Mutating a minibinder against the Mlr4354-like protein

The target was the Mlr4354-like protein from Sphingomonadales.

Target sequence: MIRAAFLPLALLALSAPVQARDDLGVFSSWAAFRDPGVPRCYAIARPAASGRSADYRPFASIGTWPKRQIRGQIHFRLSRKLASSPRITLAVGDRRFSLVGGGGDAWARDRRMDAAIVAAMRSAGRMTISATDSRNRRFTDRYDLTGAATAMDAATVGCARR

Starting binder: MTLFDRVEEKLKKSDDPYEVAKDLLKNDPEFRDFIGFDGDADEASLKAFASYFLRYVFGYDEQ

Co-folded model of the target and the binder:
């Protein structure tokens, strides 16, 4: 009696192309990423300090949008839900900016303010966002700016390449 | 087709960027990942995102 030997067929793991987010580096408190599926690049940080309660996971991001030739696009996810008709104050060193926003998000009013905020961030050690939440209470999110300039530069360079 | 192209195309066909954002949140997995709301997006957050972010990045109200 001849025994048939069954050789298992080797499973070829075909790796599909991955359009995963690219890590452009970690620069102290800041990281930079390239997201080719969007496409965009961005510098991002978590706050160094927030209040005890939070509605969201807060972050600060500075976006580069190659399809619109936009650099330095400021976006904050806040730690708390904003009151109606919010007053949102960003302090960057000695500079103060009135942001626009609603719900859990804040932005610069325009591209001129984006540029002014980015310029202030390059020479300051810290920034804070303060507002009134949906429970009519004040809150503050604080950011360490160590590494922010380098992360923003990495994001700009990362989306300048094809 | 990139996410940017899909969002831009929908914005060109609509008078209401909030309805576009709601549709994308429901039907576009890459938009859900991009917008980055932990858990369910609330109405105020989605309205703000549509009003300010889509305007600045996609130039919706510059036309």
């Amino acid at each position: 009696m001849i025994r048939a030997a069954f050789l298992p067929l080797a499973l070829l793991a075909l790796s599909a192309p991955v359009q995963a987010r690219d890590d452009l580096g970690v620069f102290s408190s800041w990281a930079a990423f390239r997201d080719p599926g969007v496409p965009r690049c961005y510098a991002i940080a978590r706050p160094a300090a927030s209040g005890r309660s939070a509605d969201y996971r807060p972050f600060a991001s500075i976006g580069t949008w190659p399809k619109r030739q936009i650099r330095g696009q400021i976006h904050f996810r806040l730690s708390r839900k904003l009151a109606s008709s919010p007053r949102i104050t960003l302090a960057v060193g000695d500079r103060r900016f009135s942001l626009v926003g609603g719900g859990g998000d804040a932005w610069a009013r325009d591209r001129r303010m984006d540029a002014a905020i980015v310029a202030a961030m390059r020479s300051a050690g810290r920034m804070t966002i303060s507002a009134t939440d949906s429970r009519n209470r004040r809150f503050t999110d604080r950011y360490d700016l160590t590494g922010a300039a380098t992360a923003m530069d990495a994001a700009t360079v990362g989306c300048a390449r094809r | 087709m990139t996410l940017f192209d899909r969002v831009e195309e929908k914005l060109k066909k609509s008078d209401d960027p909030y309805e576009v954002a709601k549709d994308l949140l429901k039907n576009d997995p890459e938009f859900r990942d991009f917008i980055g709301f932990d858990g369910d997006a609330d109405e105020a957050s989605l309205k703000a995102f549509a009003s300010y972010f889509l305007r600045y990045v996609f130039g919706y109200d510059e036309q």

All structures and binding effects described here were inferred by computation, and none was observed in an experiment.

1. The first candidate changed A to V at position 44, and predicted affinity fell sharply against the parent, meaning the best design so far. The alanine, in binder helix 4, had only grazed target K81, G102 and G103. With valine, the model found no reliable bound arrangement. A β-branched side chain may have suited the helix poorly or crowded the target's backbone.

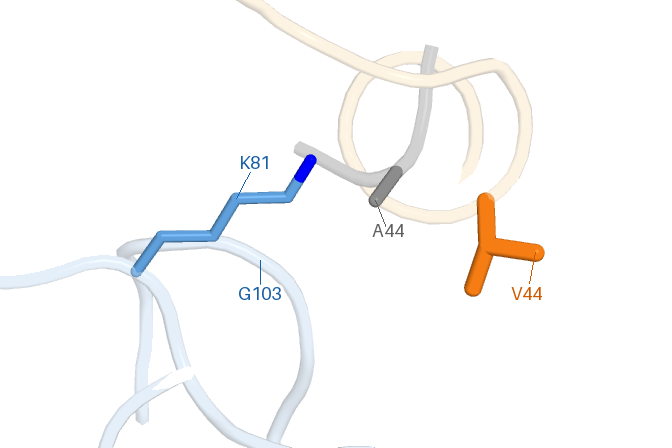
A to V at position 44 near target K81 and G103, with the old side chain gray, the new one orange and target residues blue. Throughout, dashed lines are the polar contacts of just the one model drawn; only those that persist from model to model count as bonds in the text.

2. Y to H at position 52 left predicted affinity about unchanged, and the parent stayed. In helix 4, the tyrosine had rested on target V100 and W107. Histidine kept that packing, reached target R109 and hydrogen-bonded to the backbone of target A108, while binder D33 came near the like-charged target D35. A smaller, more polar ring apparently served about as well.

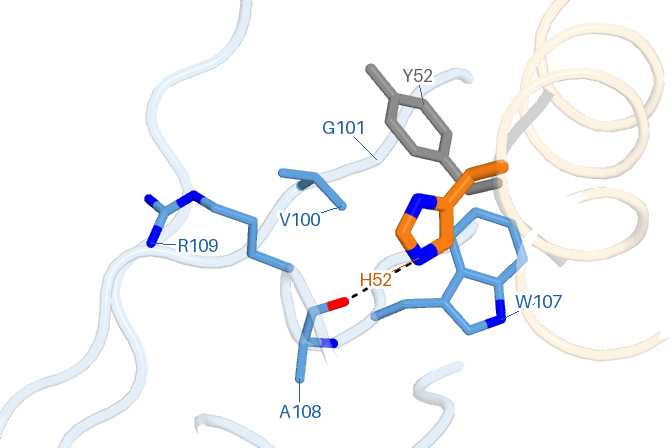
Y to H at position 52, with target V100, G101, W107, A108 and R109.

3. With D to S at position 5, the candidate was much less likely to bind, by the model, and was dropped. The helix 1 aspartate had formed a salt bridge with target K67. The serine version could not be placed confidently, suggesting that this charge pair helped anchor the binder's N-terminal end.

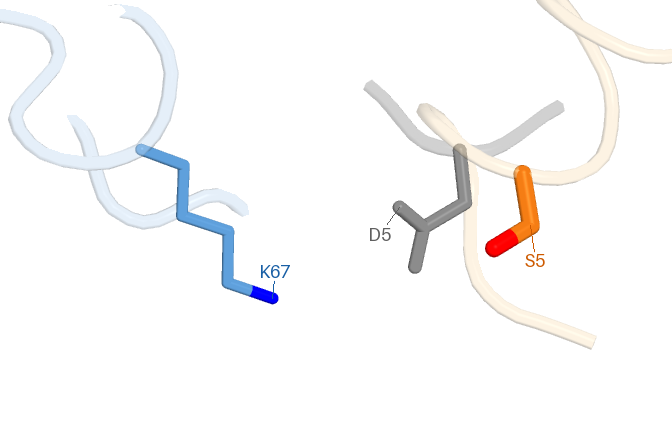
D to S at position 5, beside target K67.

4. Three mutations came together: L to Y at position 3, Y to F at position 56 and F to W at position 58. The set was expected to reduce affinity and was not kept. In helix 1, Y3 retained a backbone hydrogen bond to target G37 but lost leucine's contacts with target V38. In helix 4, F56 kept its backbone bond to target R111 and added packing on target R109, while W58, like the phenylalanine, hardly met target R68. Binder D33 also lost its salt bridge to target R21. No single mutation could be blamed.

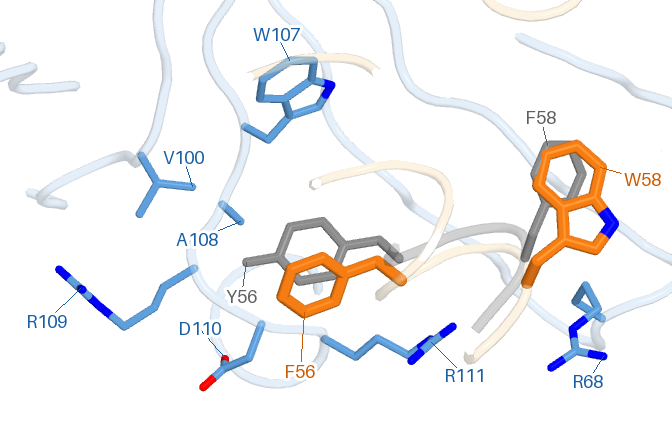
Y to F at position 56 and F to W at position 58, with target R68, V100 and W107 through R111.

5. Changing G to F at position 36 increased predicted affinity, making this candidate the parent. The loop glycine had offered a backbone hydrogen bond to target R77, whereas phenylalanine packed against that arginine. Binder I35 lost its own bond to R77, but binder F4 reached target W65 and binder E8 paired with target R68. The ring probably helped by covering surface that glycine had left open.

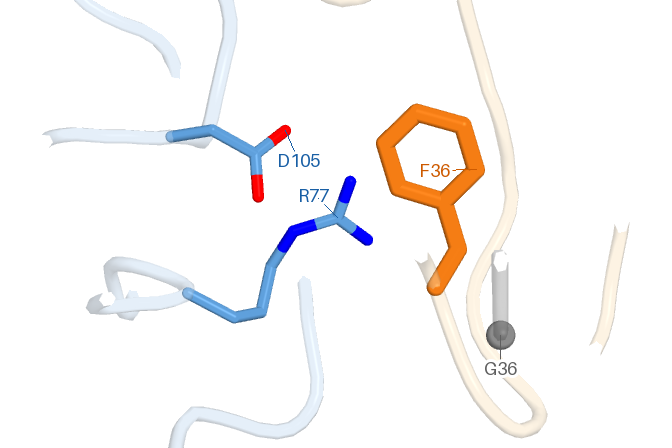
G to F at position 36, with target R77 and D105.

6. The next candidate combined D to E at position 38, S to T at position 45 and F to I at position 49. It was predicted to bind far more weakly and was discarded. In the loop, E38 preserved the salt bridge to target R57. In helix 4, T45 gave up serine's hydrogen bonds to target G104 and D105, and I49 scarcely reached target W107, where phenylalanine had packed. Losing that aromatic contact was a plausible cause, though it was not tested separately here.

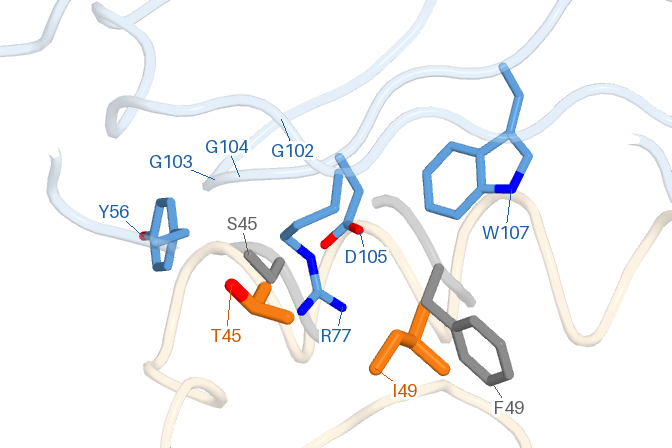
S to T at position 45 and F to I at position 49, with target Y56, R77, G102 through D105 and W107.

7. Predicted affinity decreased with Y to R at position 56, so the parent remained. The tyrosine had lain against target I70, Q73, D110, R111 and D114, hydrogen-bonding to the last. Arginine made a salt bridge with D114, bonded to the backbone of target A108 and packed only on D110. In this background, the new polar contacts seemingly did not repay the ring's broad packing.

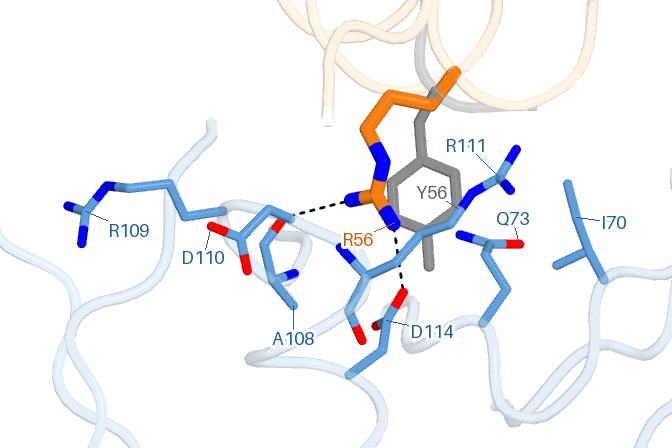
Y to R at position 56, with target I70, Q73, A108 through R111 and D114.

8. On its own, S to T at position 45 was expected to enhance affinity, and it was carried forward. Threonine merely brushed target G102 through D105, without serine's hydrogen bonds, so its own contacts did not explain the gain. Elsewhere, binder F36 picked up target R21 and I44, and binder I35 regained its bond to target R77, although some other contacts lapsed. The result pointed to the mutations at 38 and 49, or the combination, as the trouble in candidate 6.

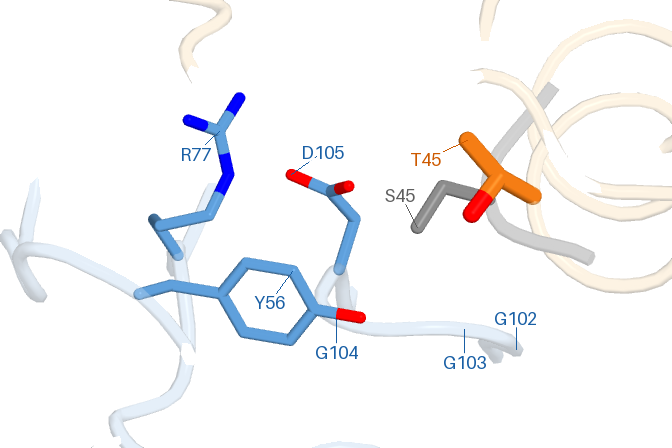
S to T at position 45, with target Y56, R77 and G102 through D105.

9. V to L at position 57 made binding much less likely, by the model, and the parent kept its valine. That helix 4 residue had packed on target W65 and Q73, with its backbone hydrogen-bonded to target R68. The leucine candidate had no dependable docked structure. Both side chains are hydrophobic, so leucine's greater length or different branching was the likely problem.

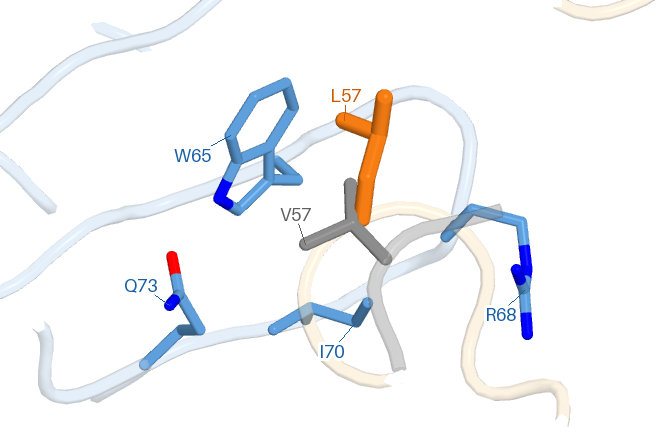
V to L at position 57, overlaid on the parent's pose, with target W65, R68, I70 and Q73.

10. Replacing A with L at position 48 caused a large drop in predicted affinity and was not retained. The alanine, in helix 4, had sat against target G102 and W107, and the model could not settle on a complex with leucine. Glycine lets a partner approach the backbone closely, so the extra bulk may have been hard to accommodate with this parent's surrounding side chains.

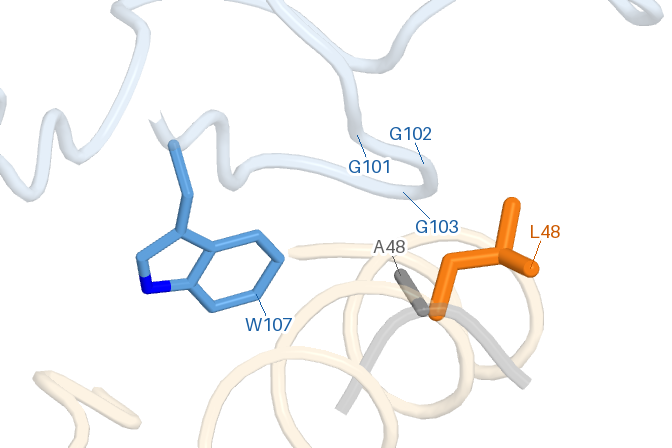
A to L at position 48, overlaid on the parent's pose, with target G101 through G103 and W107.

11. Y to R at position 56, now on the parent carrying T45, was predicted to bind much more weakly and was set aside. Arginine again formed a salt bridge with target D114 and lost tyrosine's packing on target I70 and Q73. This time it also lay close to the positive target R111, and binder V57 lost touch with Q73. Charge repulsion may have added to the cost.

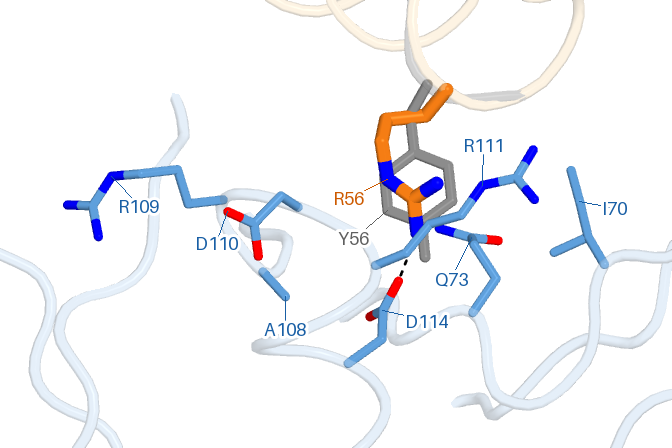
Y to R at position 56, among target I70, Q73, A108 through R111 and D114.

12. For F to E at position 4, predicted affinity decreased steeply, and the parent stood. The helix 1 phenylalanine had packed on target W65, K67 and R68, with a backbone hydrogen bond to target V38. Glutamate yielded no trustworthy complex despite the positive charges nearby. The site probably needed a ring against the tryptophan and the long stems of lysine and arginine more than another negative charge.

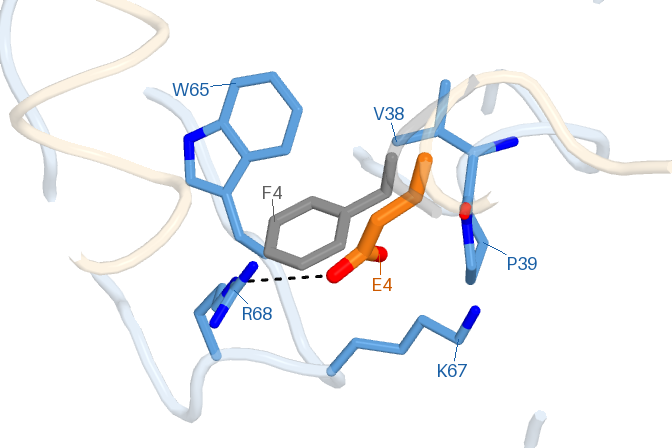
F to E at position 4, with target V38, P39, W65, K67 and R68.

13. The candidate with F to Q at position 49 was expected to reduce affinity greatly and was rejected. Like phenylalanine, glutamine touched target D105 and W107, and it added a hydrogen bond to D105. However, binder F36 lost target R21 and binder Y52 lost target G101. A polar amide was presumably a poor substitute for nonpolar surface against the tryptophan.

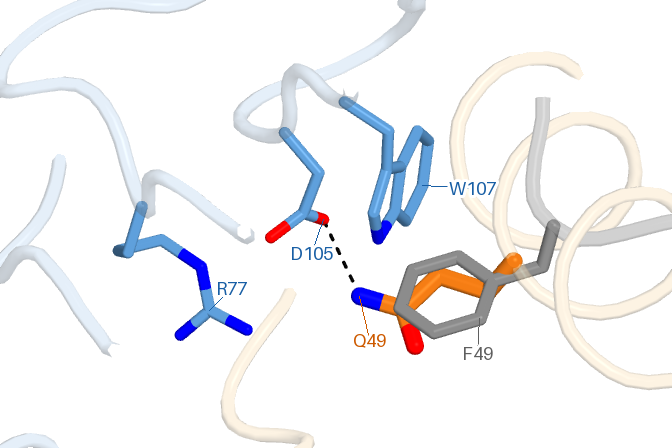
F to Q at position 49, with target R77, D105 and W107.

14. D to N at position 38, Y to R at position 52 and F to Y at position 58 were applied together. By the model, this candidate was far less likely to bind, and it went no further. In the parent, binder D38 had paired with target R77, binder Y52 had covered target V100, G101 and W107, and binder F58 had made a backbone bond to target R68. No convincing complex emerged. Removing the charge at 38 or the ring at 52 could have mattered, but the effects were inseparable.

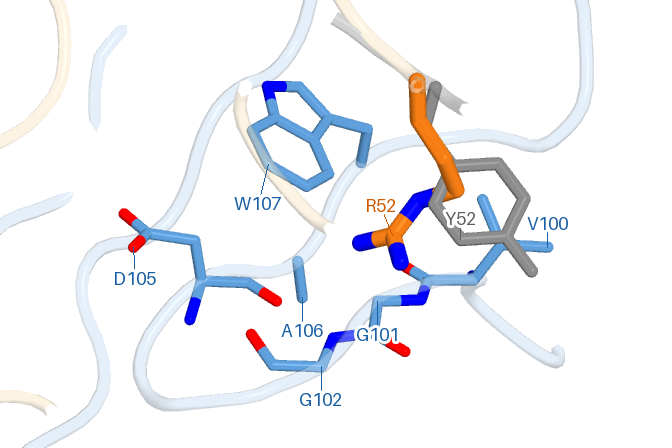
Y to R at position 52, overlaid on the parent's pose, with target V100 through G102 and D105 through W107.

15. F to A at position 36 was predicted to weaken binding greatly, so phenylalanine stayed. By now its ring packed on target R21, Y42, I44 and F59, and its backbone bonded to target R77. The alanine version found no secure placement. Together with the earlier gain over glycine, this suggested that a large hydrophobic group suited the patch.

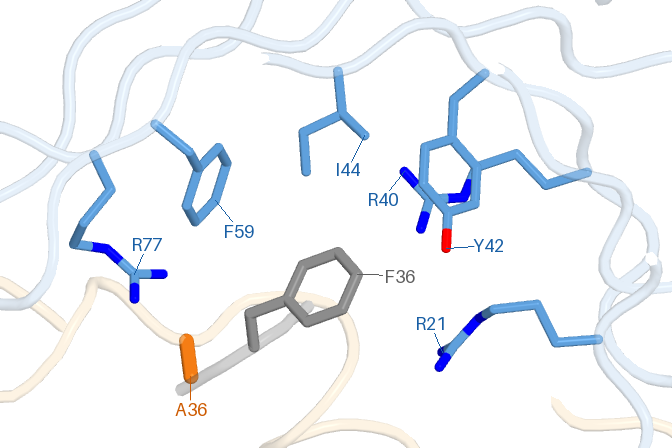
F to A at position 36, overlaid on the parent's pose, with target R21, R40, Y42, I44, F59 and R77.

16. A candidate with L to V at position 3, F to M at position 34 and Y to R at position 56 was predicted to bind more tightly and became the parent. V3 kept leucine's contacts with target G37 and V38. M34, in helix 3, kept phenylalanine's packing on target V38, R40 and W65 and added a backbone hydrogen bond to R40. Binder R56 traded the ring's broad packing for the contacts seen in candidate 7, with target A108, D110 and D114. Binder E8 regained its salt bridge to target R68, and binder F58 reached target W65. Since arginine alone had fared badly on the same parent, the gain apparently depended on one or both of the accompanying mutations.

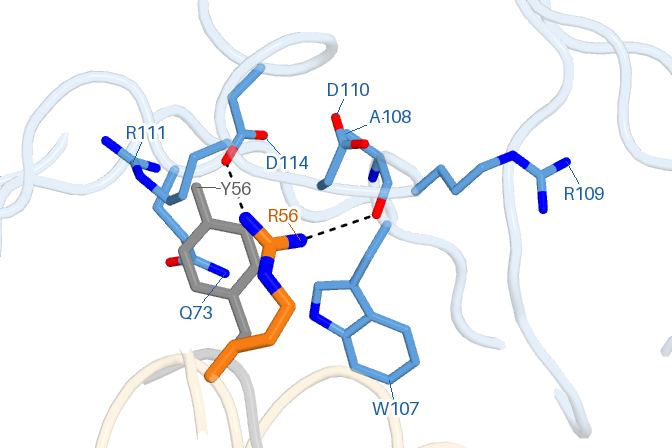
Y to R at position 56, with target Q73, W107 through R111 and D114.

17. Combining A to L at position 48, F to M at position 49 and E to I at position 62 made little difference to predicted affinity, and the parent was kept. L48 held target G101 and W107 but lost G102, while M49 held W107 but lost target D105. Neither residue at loop position 62 made a lasting target contact. Leucine at 48 was tolerated here, unlike in candidate 10, perhaps because a flexible methionine next door allowed some adjustment, although the parent had also changed.

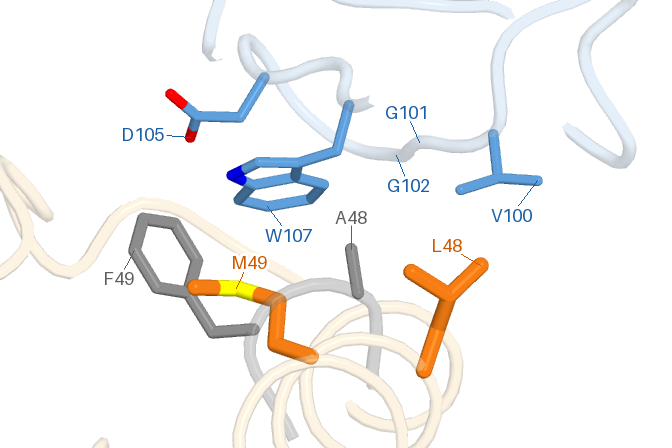
A to L at position 48 and F to M at position 49, with target V100 through G102, D105 and W107.

The best design was candidate 16, which was predicted to bind far more tightly than the start, with a confidently modelled interface. It carried L to V at position 3, F to M at position 34, G to F at position 36, S to T at position 45 and Y to R at position 56.

Final binder: MTVFDRVEEKLKKSDDPYEVAKDLLKNDPEFRDMIFFDGDADEATLKAFASYFLRRVFGYDEQ

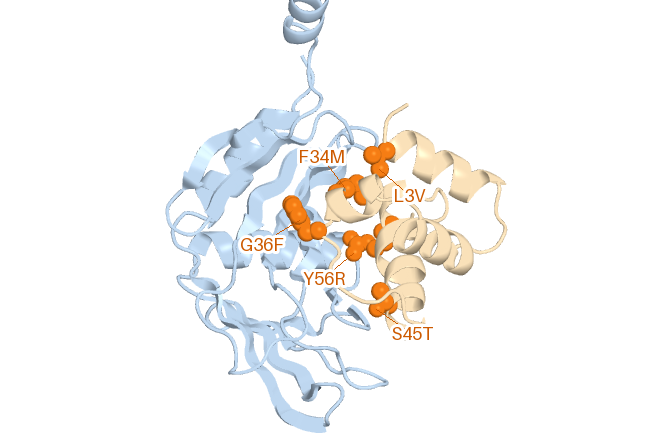
The whole final complex, with the target pale blue, the binder pale orange and side chains that differ from the start as orange spheres.

For this target, the predictions favored nonpolar packing at a few main sites. Binder F36 supplied a large ring for target Y42, I44 and F59. Binder F4, M34, F53, V57 and F58 gathered around target W65, with an aromatic preferred to an acid at 4 and valine preferred to leucine at 57. Target W107 was covered by binder A48, F49, Y52 and F53, where the model favored a nonpolar residue at 49 and accepted histidine at 52.

Around those sites, the favored design set acids against the target's basic residues: binder D5 with K67, E8 with R68, D38 with R77 and D42 with K81. Only the aspartate at 5 was tested alone. Threonine was preferred to serine at binder position 45, even without hydrogen bonds.

The predictions argued against shrinking binder position 36, removing the charge at 5, making 4 or 49 polar, and enlarging 44 or 57. They also disfavored leucine at 48 and arginine at 56 as lone mutations, since each was accommodated only alongside other changes.